# Substitutions in a nanobody against glutathione peroxidase

The target is a eukaryotic glutathione peroxidase: MSAIAQLVEKTIAENVIAVFSKAYCPFCTRTKSLISTLPVKKEDVAILELDQMSNGSDIQDYLHKKTNQRSVPNVFVKQQHIGGNDDFHAAHSAGKIQKLLE

The starting nanobody, numbered sequentially along its chain: DVQLVESGGGLVQAGGSLRLSCAASGFTSGKLADYWGRQAPGKGREWVSGILGDGSFTAYASSVKGRFTISRDNAKNTLYLQMNNLKPEDTALYYCARHTIDDDTLDDFVYWGQGTQVTVSS

Folding the sequences together gives this model.
């Protein structure tokens, strides 16, 4: 398993919510805003700002292979791939995120 | 091909106001979001405010919340930043950026403007 794969899989496995993000991206900002309203401890949320990491593009390439999604935000809740900002908000509106967090 | 050109910068006294404009040219398909950033002398880039292309969401850095207002005029393909109650610490090069997500490939791209200088005198 490559160093990139180890980093991504560990991040997803060890956190209730994992978000692969870019700090400048308003879609990512909206996703983070919704997460801040959820009943999850801050220490159980991992947010990796790929635009601030030298290996950010490699992480996106791995996520593309894993999920068929390269774009950010790339959201995982309880190790399930939720998708991007639109997918995350749709899942929340449908009650799926709340059920996963029970 | 997207080009972003900022204007409206200048010298203003503390407590004053400026309105920055960012004219976008070129066409993008898919989802888009725009934002303003700034870079003060000798400092890294700071995210200031963002807006989604459909107008459903705006956000502000805590340092500017309540003083700055981001908006878009879709007919003119122009992004604005209304800056009120300016402080010397707001002095920076202000730039706009456009983040796009292609609906088919799910790739993201960023286009940057060159910036417009804002200087706030005490």
């Amino acid at each position: 398993m490559s160093a990139i794969a180890q980093l991504v899989e560990k991040t997803i496995a060890e956190n209730v919510i994992a978000v692969f993000s870019k700090a400048y991206c308003p879609f990512c900002t909206r996703t983070k805003s919704l997460i801040s309203t959820l009943p999850v401890k801050k220490e159980d949320v991992a947010i990796l700002e790929l635009d601030q990491m030298s290996n950010g593009s490699d992480i996106q390439d791995y996520l593309h292979k894993k999920t068929n999604q390269r774009s950010v935000p790339n959201v995982f809740v309880k190790q399930q791939h939720i998708g991007g900002n639109d997918d995350f908000h749709a899942a929340h509106s449908a009650g799926k995120i709340q059920k996963l967090l029970e | 091909d997207v080009q972003l050109v900022e204007s409206g910068g200048g010298l203003v006294q503390a407590g004053g106001s400026l309105r920055l404009s960012c004219a976008a040219s070129g066409f993008t398909s898919g989802k888009l979001a725009d934002y303003w950033g700034r870079q003060a002398p000798g400092k890294g880039r700071e995210w200031v405010s963002g807006i989604l292309g459909d107008g459903s969401f705006t956000a502000y850095a805590s340092s500017v919340k309540g003083r700055f207002t981001i908006s878009r005029d879709n007919a003119k393909n122009t992004l604005y930043l209304q800056m009120n109650n300016l402080k010397p610490e707001d002095t920076a090069l202000y730039y706009c950026a456009r983040h796009t997500i292609d609906d088919d490939t799910l790739d993201d791209f960023v286009y940057w403007g060159q910036g417009t200088q804002v200087t706030v005198s005490s």

Every structure and every effect on binding described here is computed, not measured.

Step 1. The substitution is leucine 106 to aspartate, in the binder's CDR3 loop. The leucine rests against the target's Gln69 and uses its backbone to hydrogen-bond with Ser71. The modelled interface improves greatly, and Asp106 is carried forward. Aspartate keeps the Gln69 contact and the backbone pairing, and it also hydrogen-bonds to Ser71 and the backbone of Arg70. This target loop probably suits a side chain that can accept hydrogen bonds, which leucine cannot.

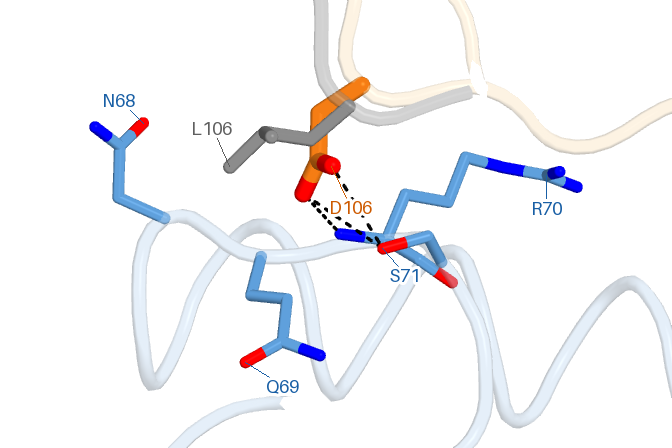
Leucine 106 (gray) to aspartate (orange), with the target's Asn68, Gln69, Arg70 and Ser71 in blue. These views use one predicted model apiece and draw its polar contacts as dashes; the text counts only contacts that most of the models share.

Step 2. In CDR1, the change is lysine 31 to isoleucine. The lysine lies against the target's Phe27 and forms a salt bridge with Asp86. The modelled interface deteriorates sharply relative to the best design so far, and the nanobody can no longer be placed reliably. Isoleucine offers a hydrocarbon surface but no charge, so the missing salt bridge is a likely cause.

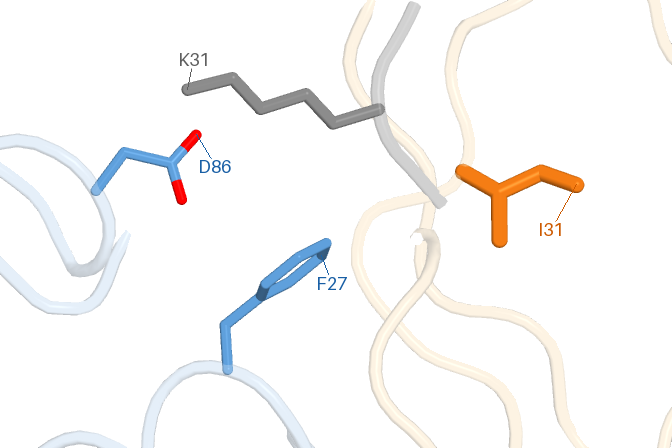
Lysine 31 to isoleucine, overlaid on the earlier pose beside the target's Phe27 and Asp86.

Step 3. Phenylalanine 57 to glycine alters a CDR2 residue whose ring covers Thr29, Arg30 and Ser33 on a target helix. The result is a large deterioration of the modelled interface, with no dependable binding arrangement. Glycine has no side chain to cover that surface, and it may also loosen the loop.

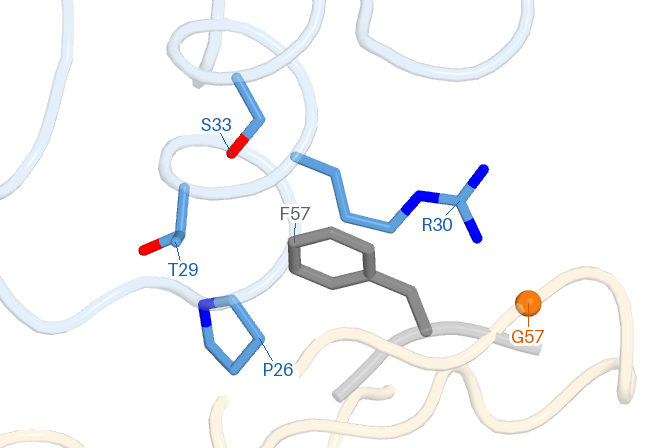
Phenylalanine 57 to glycine, with the target's Pro26, Thr29, Arg30 and Ser33.

Step 4. Phenylalanine 57 to tyrosine adds a hydroxyl to the same ring over the target's Thr29, Arg30 and Ser33. The modelled interface is essentially unchanged, and Phe57 stays. Tyrosine still meets Thr29 and Arg30, though it no longer packs against Ser33. The ring appears to do the work, with no net benefit from the hydroxyl.

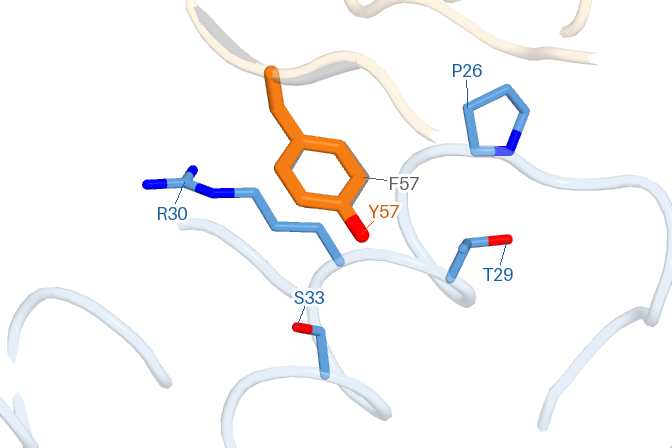
Phenylalanine 57 to tyrosine, beside the target's Pro26, Thr29, Arg30 and Ser33.

Step 5. Lysine 31 to valine puts a short, branched side chain where lysine reaches the target's Phe27 and Asp86. The modelled interface becomes much worse, and no trustworthy placement emerges. Like isoleucine, valine lacks both the reach and the positive charge that seem useful here.

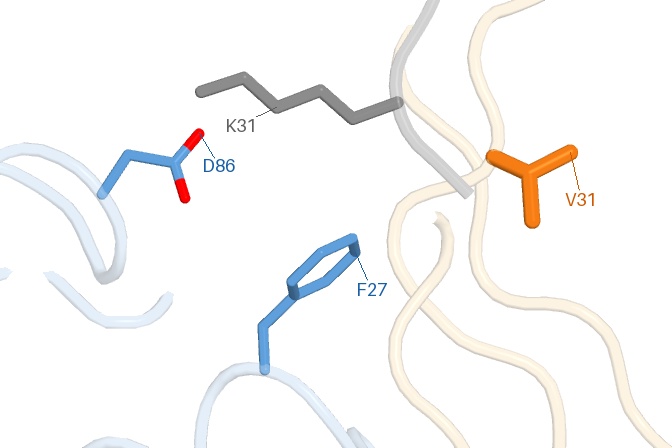
Lysine 31 to valine, superimposed on the earlier pose with the target's Phe27 and Asp86.

Step 6. This step pairs leucine 52 to tryptophan with aspartate 106 to tyrosine. Leu52, in CDR2, sits against the target's Pro26 and Phe27, while Asp106 touches Gln69 and hydrogen-bonds with Arg70 and Ser71. The modelled interface deteriorates severely, leaving the nanobody's position uncertain. Tryptophan may crowd the helix and tyrosine may disrupt the polar contacts, but their effects cannot be separated.

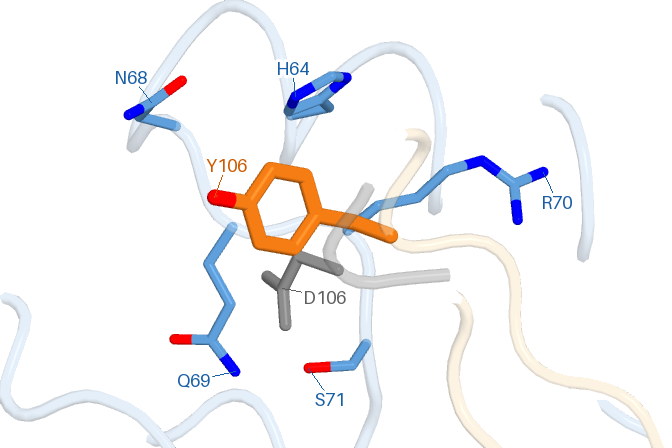
Aspartate 106 to tyrosine, overlaid on the earlier pose with the target's His64, Asn68, Gln69, Arg70 and Ser71.

Step 7. Isoleucine 101 to serine changes a CDR3 residue that lies against both Phe27 and Ser71 of the target. A steep deterioration of the modelled interface follows. Serine only grazes Ser71, and the binder's Asp106 loses its hydrogen bond to the Arg70 backbone. Isoleucine's bulk probably fills the space between the target's helix and loop, steadying nearby contacts too.

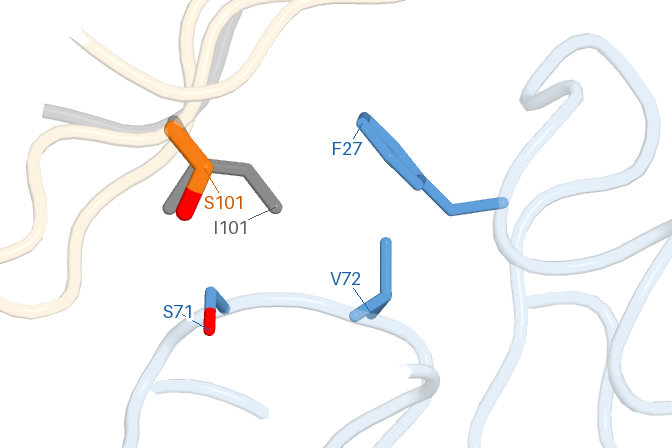
Isoleucine 101 to serine, with the target's Phe27, Ser71 and Val72.

Step 8. Aspartate 34 to isoleucine in CDR1 comes with alanine 59 to glutamate in CDR2. The original residues only brush the target, at Pro26 and Thr29 respectively. The modelled interface deteriorates greatly, and the complex has no reliable geometry. Such light contacts do not explain the loss, and neither substitution can be singled out.

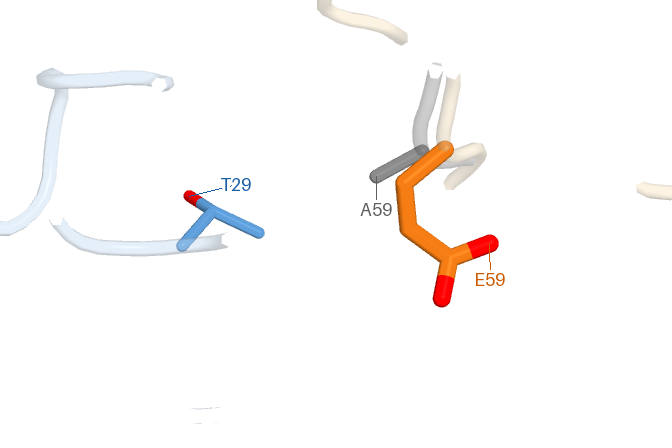
Alanine 59 to glutamate, placed on the earlier pose near the target's Thr29.

Step 9. Lysine 31 to serine gives a small polar side chain to the position that contacts the target's Phe27 and Asp86. The modelled interface is far poorer, with no convincing placement of the binder. Polar and hydrophobic replacements fare alike, which suggests that lysine's length, its charge or both are what matter.

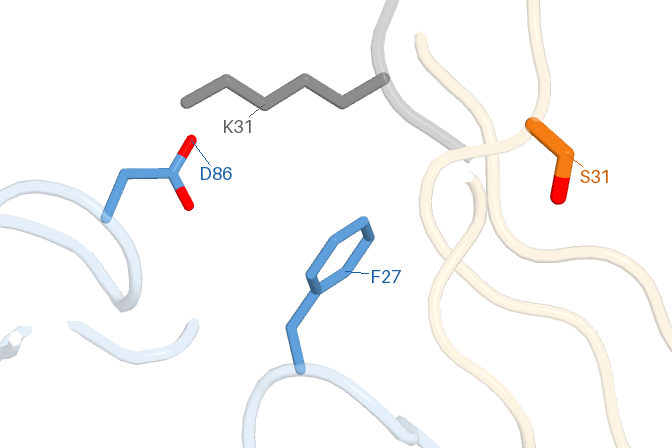
Lysine 31 to serine, overlaid on the earlier pose next to the target's Phe27 and Asp86.

Step 10. Tyrosine 35 to tryptophan in CDR1 is combined with histidine 99 to tryptophan in CDR3. The tyrosine contacts the target's Tyr24 and Pro26, and the histidine meets Tyr24, Cys25 and Phe27. The modelled interface improves, and both substitutions join the best design so far. Trp35 keeps the same partners, while Trp99 touches Cys25, Phe27 and Val72. The binder's Asp106 gains a hydrogen bond to the Ser71 backbone but leaves Gln69, and its Ile101 leaves Phe27. Broader rings may cover this largely nonpolar patch better, though this step alone cannot say which one helps.

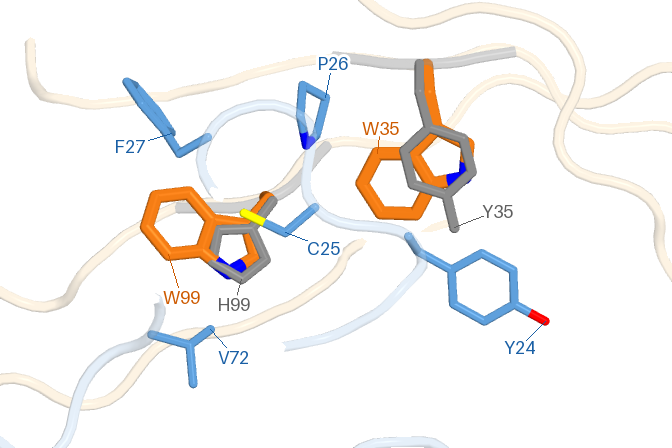
Histidine 99 to tryptophan and tyrosine 35 to tryptophan, with the target's Tyr24, Cys25, Pro26, Phe27 and Val72.

Step 11. The substitutions are leucine 52 to phenylalanine and aspartate 108 to valine. Leu52 rests on the target's Pro26 and Phe27, while Asp108, in CDR3, forms a salt bridge with Lys22 and a hydrogen bond with Gln60. The modelled interface deteriorates heavily, and its geometry becomes uncertain. Valine cannot make those polar contacts, and phenylalanine may fit poorly in leucine's place. Either or both could be responsible.

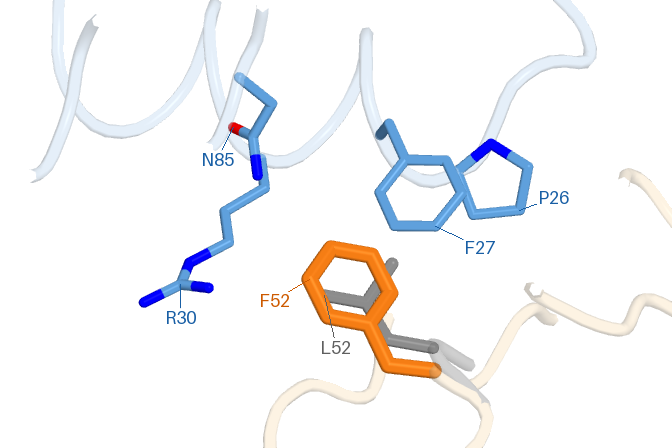
Leucine 52 to phenylalanine, with the target's Pro26, Phe27, Arg30 and Asn85.

Step 12. Tryptophan 35 to isoleucine accompanies aspartate 106 to tyrosine. Trp35 lies on the target's Tyr24 and Pro26, and Asp106 hydrogen-bonds with Arg70 and Ser71. Together they make the modelled interface much worse. Ile35 reaches the same partners, but Tyr106 holds the target loop only through backbone pairing, and neighboring CDR3 contacts shift. The smaller surface at 35 and the missing carboxylate at 106 are both plausible causes.

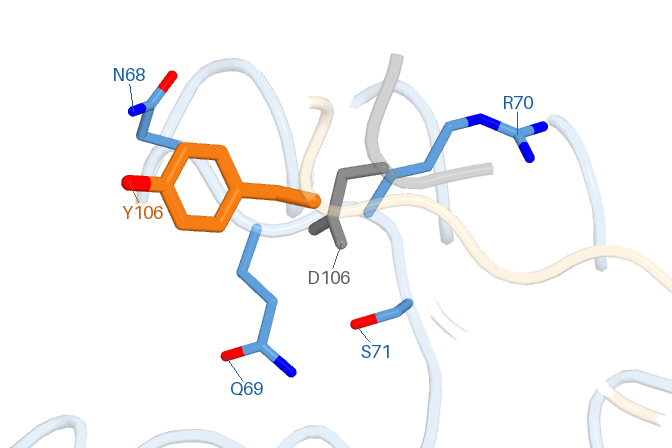
Aspartate 106 to tyrosine, beside the target's Asn68, Gln69, Arg70 and Ser71.

Step 13. Phenylalanine 57 to valine swaps the ring on the target's Thr29, Arg30 and Ser33 for a compact hydrophobic group. The modelled interface deteriorates sharply, with no well-defined binding position. Hydrophobic character alone seems insufficient, probably because valine is too short to span this stretch of helix.

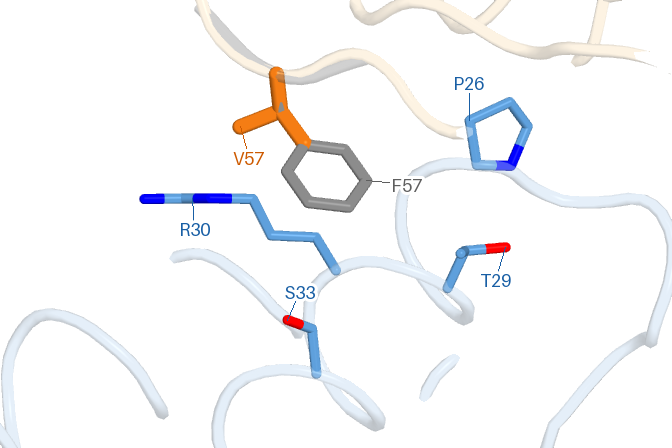
Phenylalanine 57 to valine, superimposed on the earlier pose with the target's Pro26, Thr29, Arg30 and Ser33.

Step 14. Tryptophan 35 to tyrosine restores the starting residue opposite the target's Tyr24 and Pro26, leaving the binder's Trp99 in place. The modelled interface deteriorates by a wide margin. Tyrosine touches the same partners, and there is even new packing, of Trp99 against Lys22 and Pro26 and of Ile101 against Phe27, so the contacts alone do not explain the loss. The comparison does show that Trp35 matters alongside Trp99, and suggests that it drives the gain in step 10.

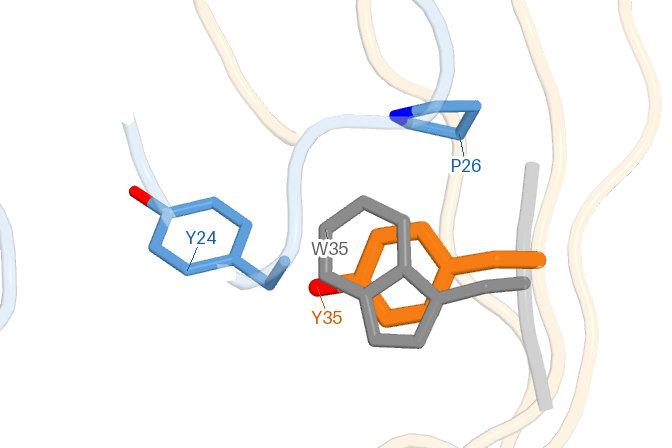
Tryptophan 35 to tyrosine, with the target's Tyr24 and Pro26.

Step 15. Glycine 50 to aspartate adds a side chain at a CDR2 position that only skims the target's Pro26. The modelled interface suffers a large deterioration. Asp50 presses against Pro26, and the binder's Leu52 and Trp99 gain packing, but its Trp47 and Asp106 lose hydrogen bonds to the target's backbone. A charge beside a nonpolar proline is probably costly, and the added volume may nudge the binder out of alignment.

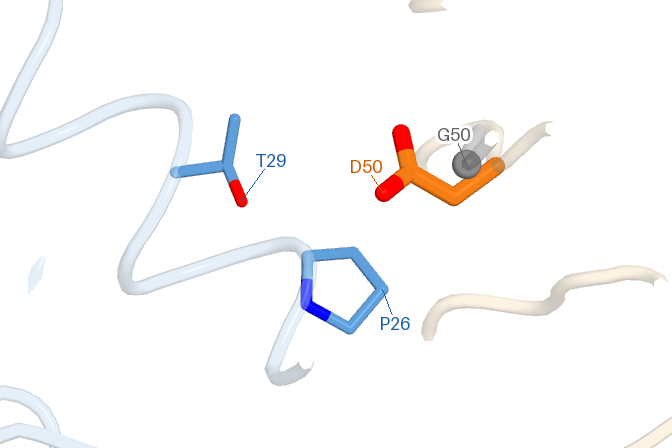
Glycine 50 to aspartate, near the target's Pro26 and Thr29.

Step 16. Phenylalanine 57 to threonine is paired with aspartate 107 to tyrosine. Phe57 covers the target's Thr29, Arg30 and Ser33, and Asp107, in CDR3, forms a salt bridge with Arg70. The modelled interface worsens greatly, and the nanobody has no reliable placement. Losing the ring could be enough, judging by steps 3 and 13, so the cost of losing the salt bridge remains unknown.

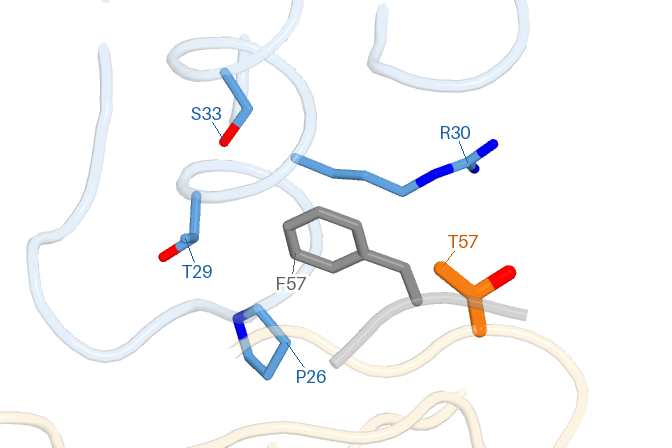
Phenylalanine 57 to threonine, with the target's Pro26, Thr29, Arg30 and Ser33.

Step 17. Tryptophan 99 to isoleucine puts a smaller, branched side chain where the ring meets the target's Cys25, Phe27 and Val72. The modelled interface improves, and Ile99 is kept. It retains Cys25 and Phe27 but not Val72. Elsewhere, the binder's Lys31, Ile101 and Asp106 regain packing against Asp86, Phe27 and Gln69 respectively, although Asp106 gives up side-chain hydrogen bonds to the backbone of Arg70 and Ser71. A compact hydrophobic residue may let its neighbors settle more closely on the target.

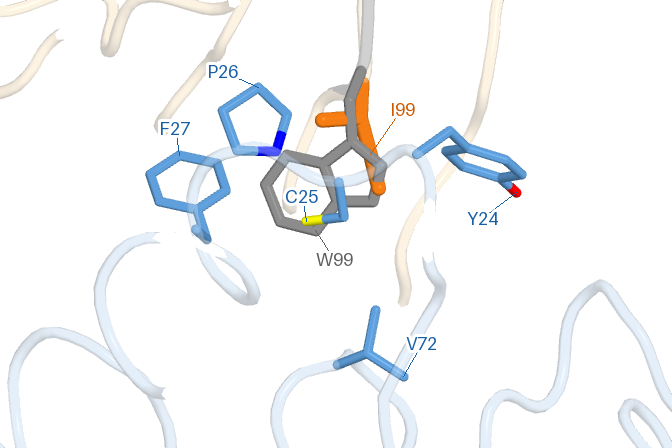
Tryptophan 99 to isoleucine, with the target's Tyr24, Cys25, Pro26, Phe27 and Val72.

The best design overall carries Trp35, Ile99 and Asp106, and its modelled interface is confidently placed and far better than the starting one: DVQLVESGGGLVQAGGSLRLSCAASGFTSGKLADWWGRQAPGKGREWVSGILGDGSFTAYASSVKGRFTISRDNAKNTLYLQMNNLKPEDTALYYCARITIDDDTDDDFVYWGQGTQVTVSS

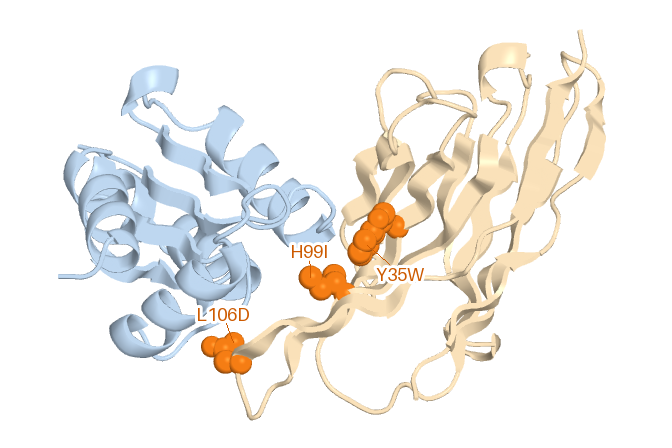
The final complex, with the target in pale blue, the binder in pale orange and side chains that differ from the start as orange spheres.

The predictions favor a binder that covers the target's Tyr24, Cys25, Pro26 and Phe27 with hydrophobic side chains of the appropriate size. That means a broad tryptophan at 35, a more compact isoleucine at 99 and another isoleucine at 101. The binder's Trp47 and Leu52 also sit on this patch, though neither is tested alone. On the adjoining helix, position 57 does best with an aromatic ring, and phenylalanine and tyrosine serve about equally.

Around that core, the predictions favor complementary polar groups: lysine at 31 facing the target's Asp86, and aspartate at 106 on the target loop from Gln69 to Ser71. The binder's Asp107 and Asp108 pair with Arg70 and Lys22 and seem worth keeping, although they are only changed together with other residues.

The changes to avoid are short, uncharged residues at 31, loss of the ring at 57, a small polar residue at 101 and an aspartate in place of Gly50. Extra contact does not guarantee better predicted binding, and each side chain appears to do best when it suits its own patch and leaves room for its neighbors.